User: The target is the flagellar protein FliT from Ramlibacter: MTGSKLLRHYGALESASSEMLDAARKGDWDSVCRLEAACVVVIAQLRALAEEQPLPAAEQPERLRILRTILSNDAEIRRITQPLPAMIEMPVSGMTLH

The starting minibinder is: EKEKLIELIRQIKLRMARFRASFLKYELLLEVFKERREKRAENDDEDDPFDEDAEELASKLKEELKDPIWQFKISKLYFEKYIKKYLKKKR

Here is the predicted structure of the unmutated complex.
Amino acid sequence: MTGSKLLRHYGALESASSEMLDAARKGDWDSVCRLEAACVVVIAQLRALAEEQPLPAAEQPERLRILRTILSNDAEIRRITQPLPAMIEMPVSGMTLH
Amino acid sequence: EKEKLIELIRQIKLRMARFRASFLKYELLLEVFKERREKRAENDDEDDPFDEDAEELASKLKEELKDPIWQFKISKLYFEKYIKKYLKKKR
């Protein structure tokens, strides 16, 4: 694995995101929740690193690719997750949020 | 009845965690977009295709986050309504 420390943290986030999508497809929601908590920690580390050193310009396209993949995985996981509350028969279209 | 409540709690926790994680990832993208904008202002170069890609991605994410925000609000209401009442084993 090569690249700046910051880019390597983006890579770790991508790996966690991919593992999370695999878990969601298997219905292993406990793993999804655990991995999302790990992602929160990695993002905090990314922000701290970014404040101390900028990402090298040559690495910016790879960072964007990683972010696109992570957000695509998130969208797919959301599509797999049924709306709350599938177990309680409430009409979603009639619900008003106050 | 107990089995339904346990599953509901799990689904609420999942949706709250997914919303928080999705929002943080959106903020991370916005920070990247801000960095690109600041560098573009320094260079006077407007032919940077990265900014166009980042703007498109941010727009798609903003639209996709509308659902998670609604799901988070609904999840919070159900959590308060069902969990607090079922924790009446009080001592």

Where does it sit?

Reply: The binder's first helix runs along the target's helices. Its L14 rests on target W29, V32 and C33, while its R10, R18 and K25 form salt bridges with target D30, E36 and D74. The second helix meets target L71, R78 and I88. All structures and binding effects here are computed, and none is measured.

User: Call the best design so far the baseline. Judge L8→I, R15→I, R18→Y and L57→V together: does binding drop?

Reply: No, it is predicted to hold steady, so the baseline stays. In a shifted pose, binder I15 and Y18 both lie against target W29. However, position 18 loses its salt bridge to target E36, and positions 8 and 57 lose steady contact. The new nonpolar packing may offset those losses.

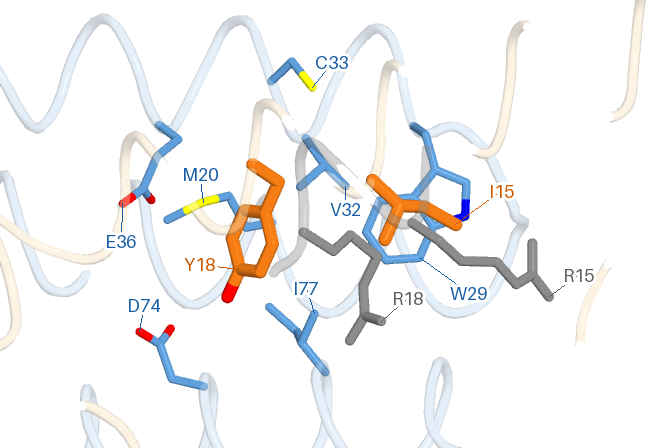
R18→Y and R15→I near target W29, E36 and I77, with the old binder laid onto the new pose, old side chains gray, new ones orange and target residues blue. Throughout, dashed lines are the polar contacts of just the one model drawn; the text goes by what most predictions agree on, which may be fewer bonds.

User: Give me a call on L28→V, E64→D, P68→Q and Y78→D: keep, cut, or indifferent?

Reply: Cut; predicted binding worsens. In the baseline, binder L28, P68 and Y78 touch target Y10, R78 and I88, respectively. This design has no reliable pose, so the damage cannot be traced to any one replacement.

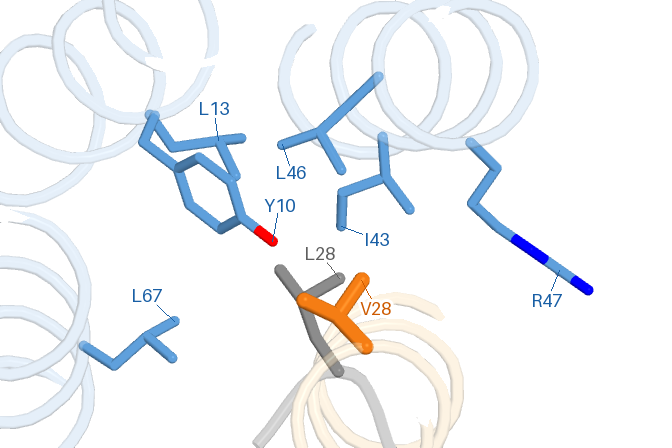
L28→V beside target Y10, I43 and L67.

User: Where does L28→I with E64→V stand against the baseline?

Reply: Behind it in predicted binding. Binder L28 originally meets target Y10, while E64 only grazes target A75, R78 and R79. Both new residues branch close to the backbone, which can strain a helix, but the placement is too uncertain to confirm a cause.

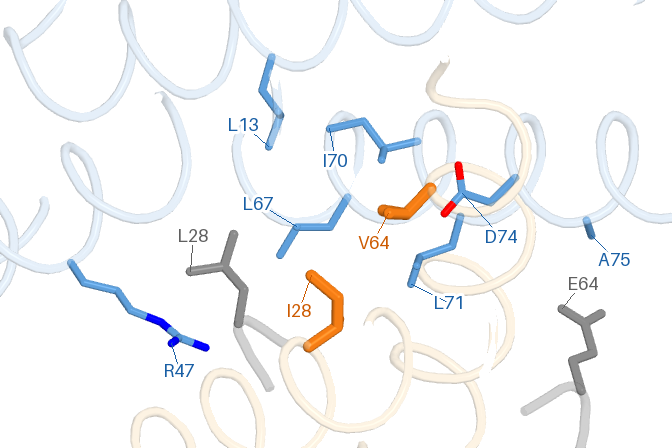
L28→I and E64→V laid onto the earlier design's pose, near target R47, L67 and A75.

User: Does binding drop with A17→Y and L28→V?

Reply: Yes, it is predicted to drop sharply. Tyrosine adds bulk where binder A17 just brushes target E36, and valine shortens the side chain that reaches target Y10. Either could disturb the fit of the first helix, though no dependable pose emerges to show how.

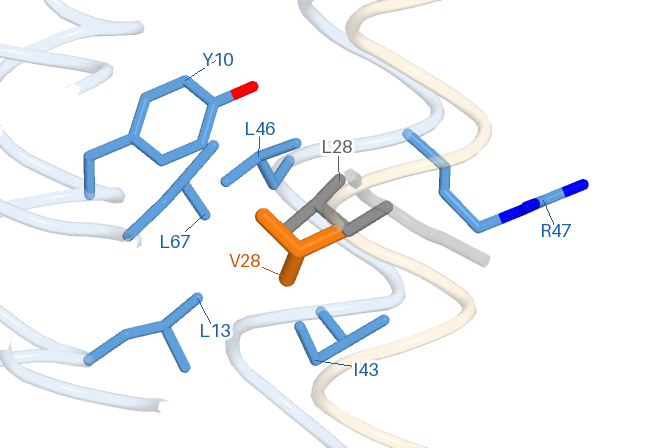
L28→V among target Y10, L13 and L46.

User: Keep, cut, or indifferent on L8→I with K73→G?

Reply: Cut; modelled binding weakens. Binder L8 originally touches target I88, K73 has no stable partner, and the new arrangement is unresolved. Glycine may loosen the second helix, since L8→I also appears in the level first design, but neither replacement is tested alone.

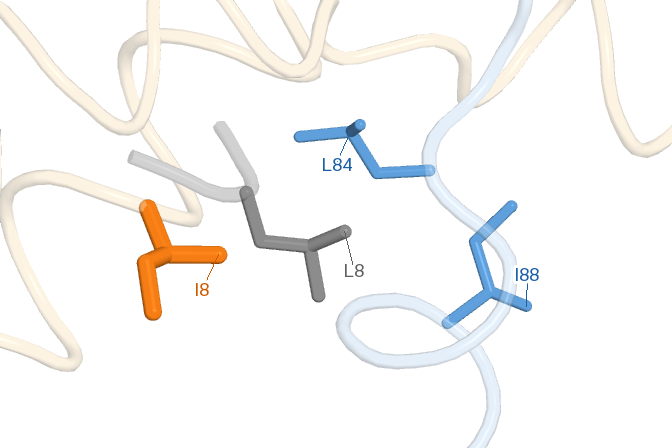
L8→I near target L84 and I88.

User: Where does P68→L alone stand?

Reply: Ahead in predicted binding, and it becomes the baseline. Binder P68 leans on target R78, whereas the leucine has no lasting contact in this design, so contacts do not explain the gain. Proline lacks the backbone NH that helices use for hydrogen bonding, and replacing it may steady the second helix.

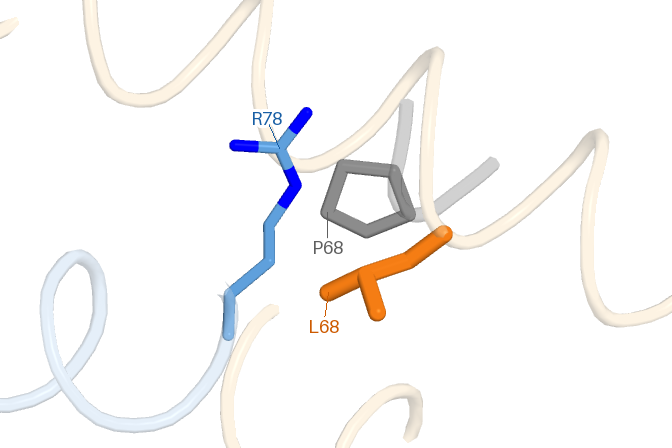
P68→L beside target R78.

User: Judge D53→E with E64→M: does binding fall?

Reply: No, the prediction holds steady, and neither is adopted here. Binder E53 retains the salt bridge to target R68 and reaches target L64, while the methionine settles against target L71, D74 and A75. Meanwhile, binder R18 loses its hold on target D74 and I77, which may cancel the benefit.

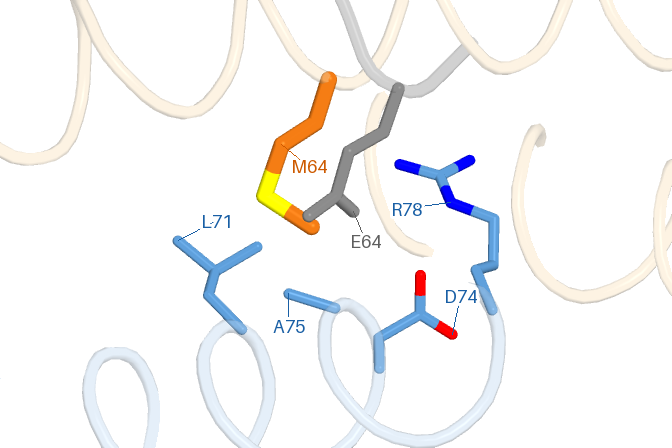
E64→M near target L71, D74, A75 and R78.

User: What is your call on I12→L, A17→Y, L57→M and Y86→L?

Reply: Cut; binding is expected to worsen. Binder Y17 gains contact with target C33, but M57 touches only target R68, where leucine also covers L71. Positions 12 and 86 stay unengaged. Binder K25 also loses a salt bridge to target E36, and binder L28 leaves target Y10. These losses plausibly outweigh the gain.

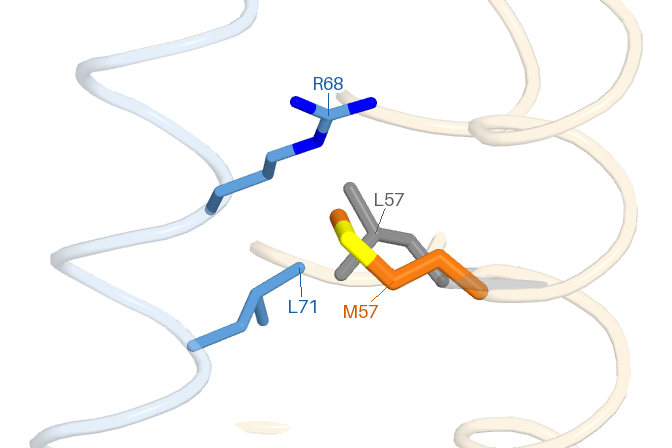
L57→M beside target R68 and L71.

User: How does K39→V with D67→N compare with the baseline?

Reply: Level in predicted binding, so neither carries forward. Binder position 39 gives up only a glancing touch on target L55 and Q60. Neutral N67 still rests on target R78 without the aspartate's salt bridge, suggesting that this charge pair is dispensable here.

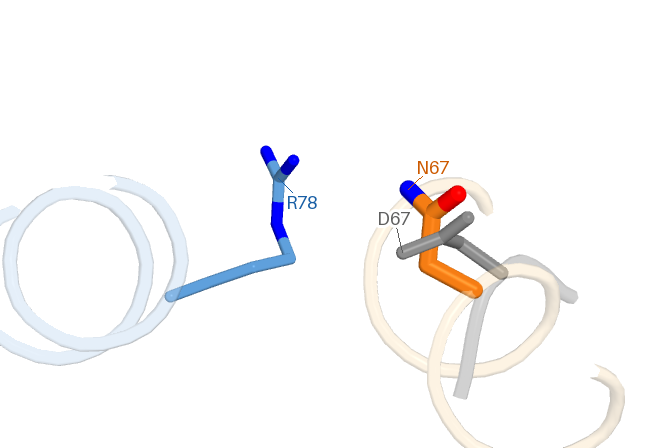
D67→N next to target R78.

User: Does Y78→A lower binding?

Reply: Yes, computed binding drops. Both side chains touch target I88 from the second helix, but alanine offers much less surface, so it probably covers that nonpolar residue less well. Binder D67 also stops packing against target R78.

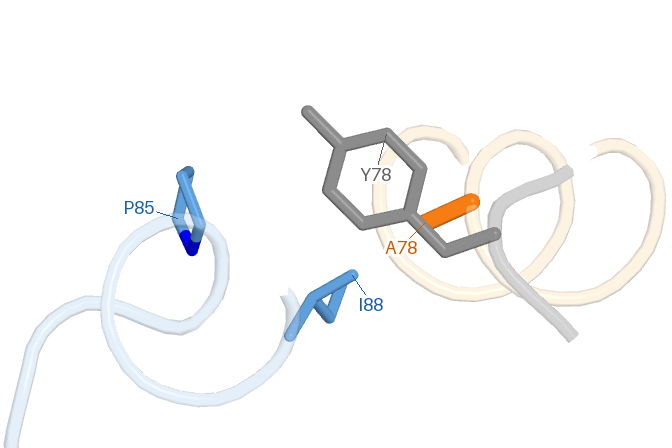
Y78→A near target P85 and I88.

User: Keep, cut, or indifferent on R18→Y with D53→E?

Reply: Keep; predicted binding improves, and both join the baseline. Position 18 trades its salt bridge with target E36 for packing across W29, V32 and E36, a partly nonpolar patch that should suit an aromatic ring. Binder E53 stays paired with target R68 and reaches L64. The pose shifts, bringing binder R15 onto target W29 and T81. Each replacement appears earlier in a level design, so the benefit seems to depend on the accompanying residues.

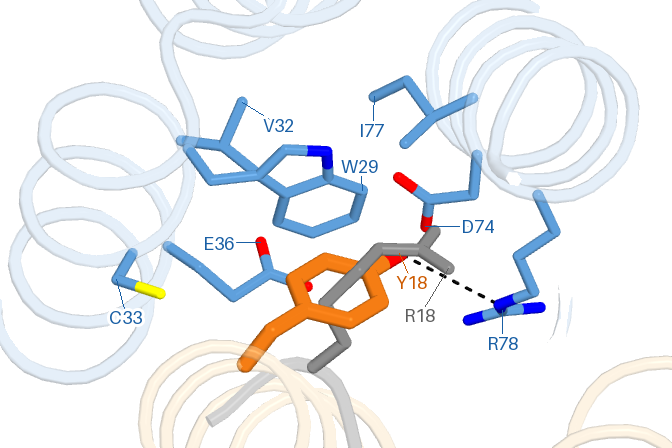
R18→Y among target W29, V32, E36 and I77.

User: Where does K85→L stand?

Reply: Level with the baseline in the prediction, so lysine stays. Binder K85 touches target L97 and H98 and hydrogen-bonds to the L97 backbone, while leucine meets target M95 instead. The target's tail appears to accept either arrangement.

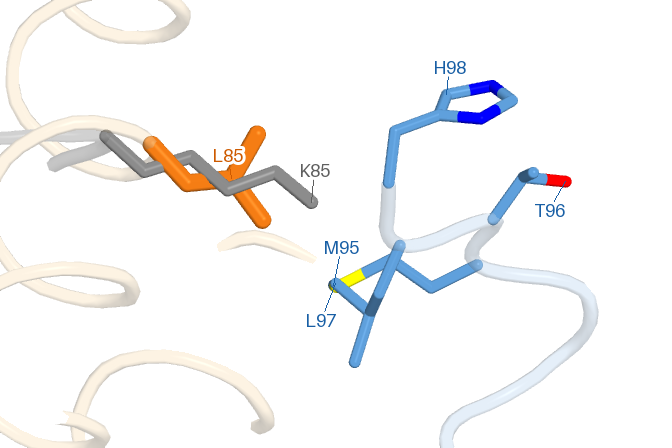
K85→L beside target M95, L97 and H98.

User: Judge R36→K, K39→H, F50→Y and L68→F: does binding drop?

Reply: Yes, the predicted drop is large. Binder K36 still puts positive charge near target R63, H39 has no steady partner, and positions 50 and 68 keep their neighbors. As the pose moves, binder E35 loses its salt bridge to target R47, and binder L28 and E53 leave target V40 and L64. That rearrangement may be the cost, though no single replacement can be blamed.

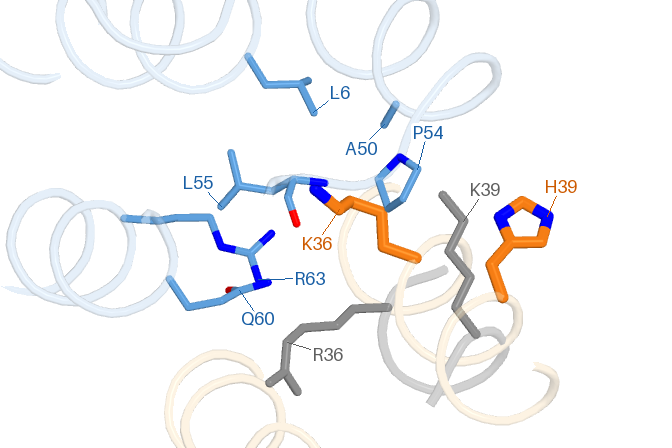
R36→K and K39→H near target A50, Q60 and R63.

User: Give me a call on V32→I.

Reply: Indifferent; modelled binding is flat, and valine stays. Either side chain lies against target R47. Binder L29 gains target L67, while binder L14 and L28 lose target W29 and V40, so the extra carbon seems merely to redistribute packing.

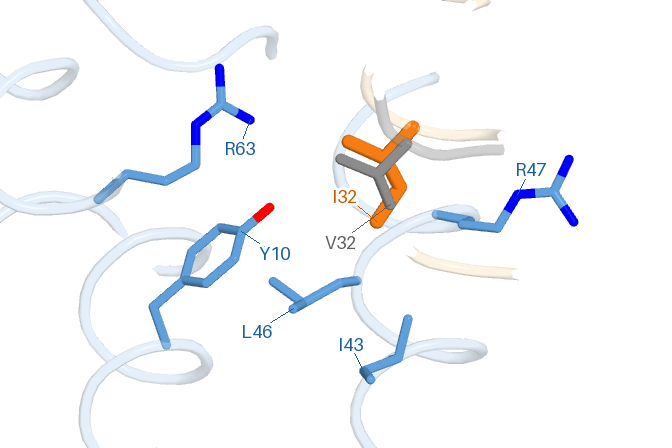
V32→I near target I43, R47 and R63.

User: Where does the design with L8→M, Y18→T, E31→F and L61→V stand?

Reply: Far behind in predicted binding. Threonine loses the ring's contacts with target W29, V32 and E36. Binder F31 leaves target R47, V61 no longer reaches target L71, and M8 only skims target M87. The pose also shifts. Every replaced position loses packing, so the harm may well be shared.

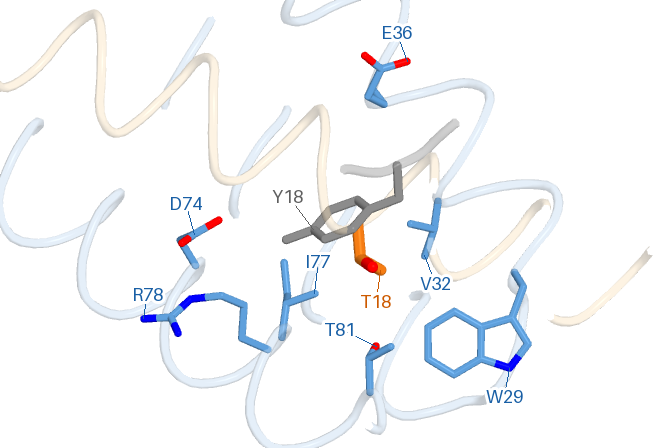
Y18→T with target W29, E36, I77 and T81.

User: Does binding fall with K13→E, A21→L, R36→E and S75→N?

Reply: No, it is predicted to climb, and all four enter the baseline. Binder L21 spans target C33, E36 and A37, where alanine reaches only E36. At binder position 36, glutamate turns a like-charge encounter with target R63 into a salt bridge. Binder E13 remains unengaged, and N75 still just grazes target L84. Fuller packing and better charge matching are the likeliest reasons, although neither is isolated.

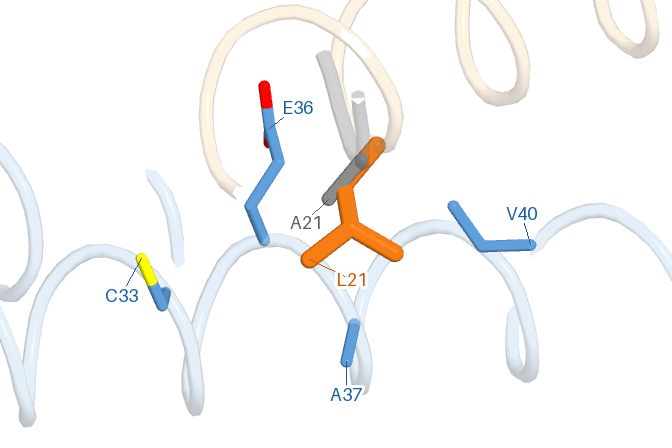
A21→L beside target C33, E36, A37 and V40.

User: Keep, cut, or indifferent on L14→I with E31→M?

Reply: Cut; predicted binding worsens greatly. Binder I14 retains target W29 but loses D30. Uncharged M31 cannot form glutamate's salt bridge with target R47 and scarcely reaches it. Binder F19 also comes off target R78. Both the altered shape and the missing charge may contribute.

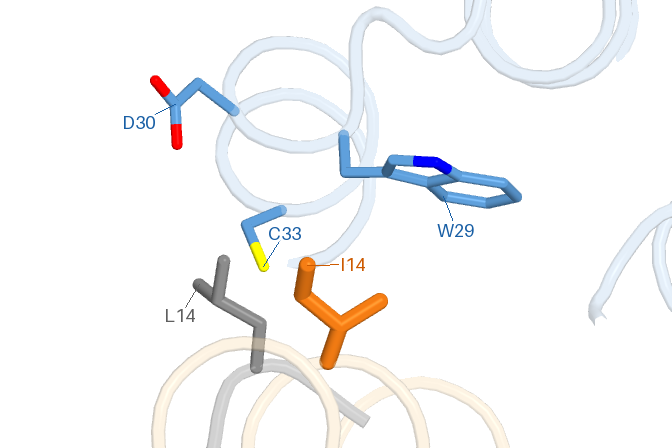
L14→I near target W29, D30 and C33.

User: Which design is best overall?

Reply: The one carrying K13→E, R18→Y, A21→L, R36→E, D53→E, P68→L and S75→N. It is predicted to bind far better than the start, with a confidently modelled interface.

Its sequence is: EKEKLIELIRQIELRMAYFRLSFLKYELLLEVFKEEREKRAENDDEDDPFDEEAEELASKLKEELKDLIWQFKINKLYFEKYIKKYLKKKR

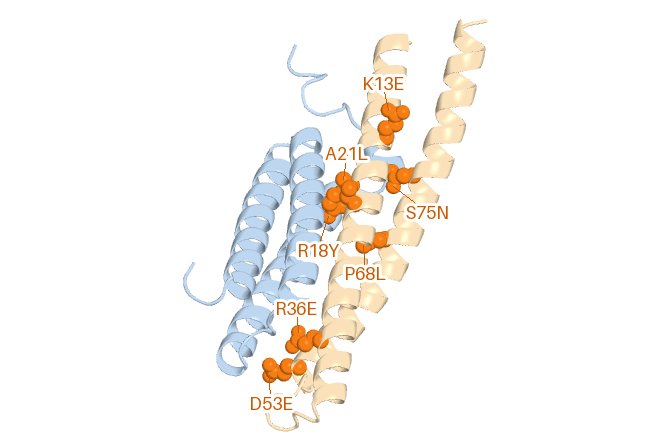
The whole final complex, with the target pale blue, the binder pale orange and side chains that differ from the start as orange spheres.

User: What does this target want from a binder?

Reply: The predictions favor a first helix with substantial nonpolar side chains: leucine at 14 and tyrosine at 18 against target W29, leucine at 21 over target C33 and A37, and leucine at 28 against target I43. Around them, they favor complementary charges, with binder R10 facing target D30, binder K25 facing target E36 and D74, binder E31 and E35 facing target R47, and binder E36 facing target R63.

On the second helix, they favor leucines at 57 and 61 along target L64, L67 and L71, leucine over proline at 68, and tyrosine over alanine at 78, against target I88. Only those last two preferences rest on single replacements; the others are inferred from contacts and combined changes.

They argue against shrinking the side chains at binder positions 18 and 78, removing the acid at 31, or leaving positive charge beside target R63. Designs with valine or isoleucine at 28, or isoleucine at 14, also fare worse, always alongside other replacements.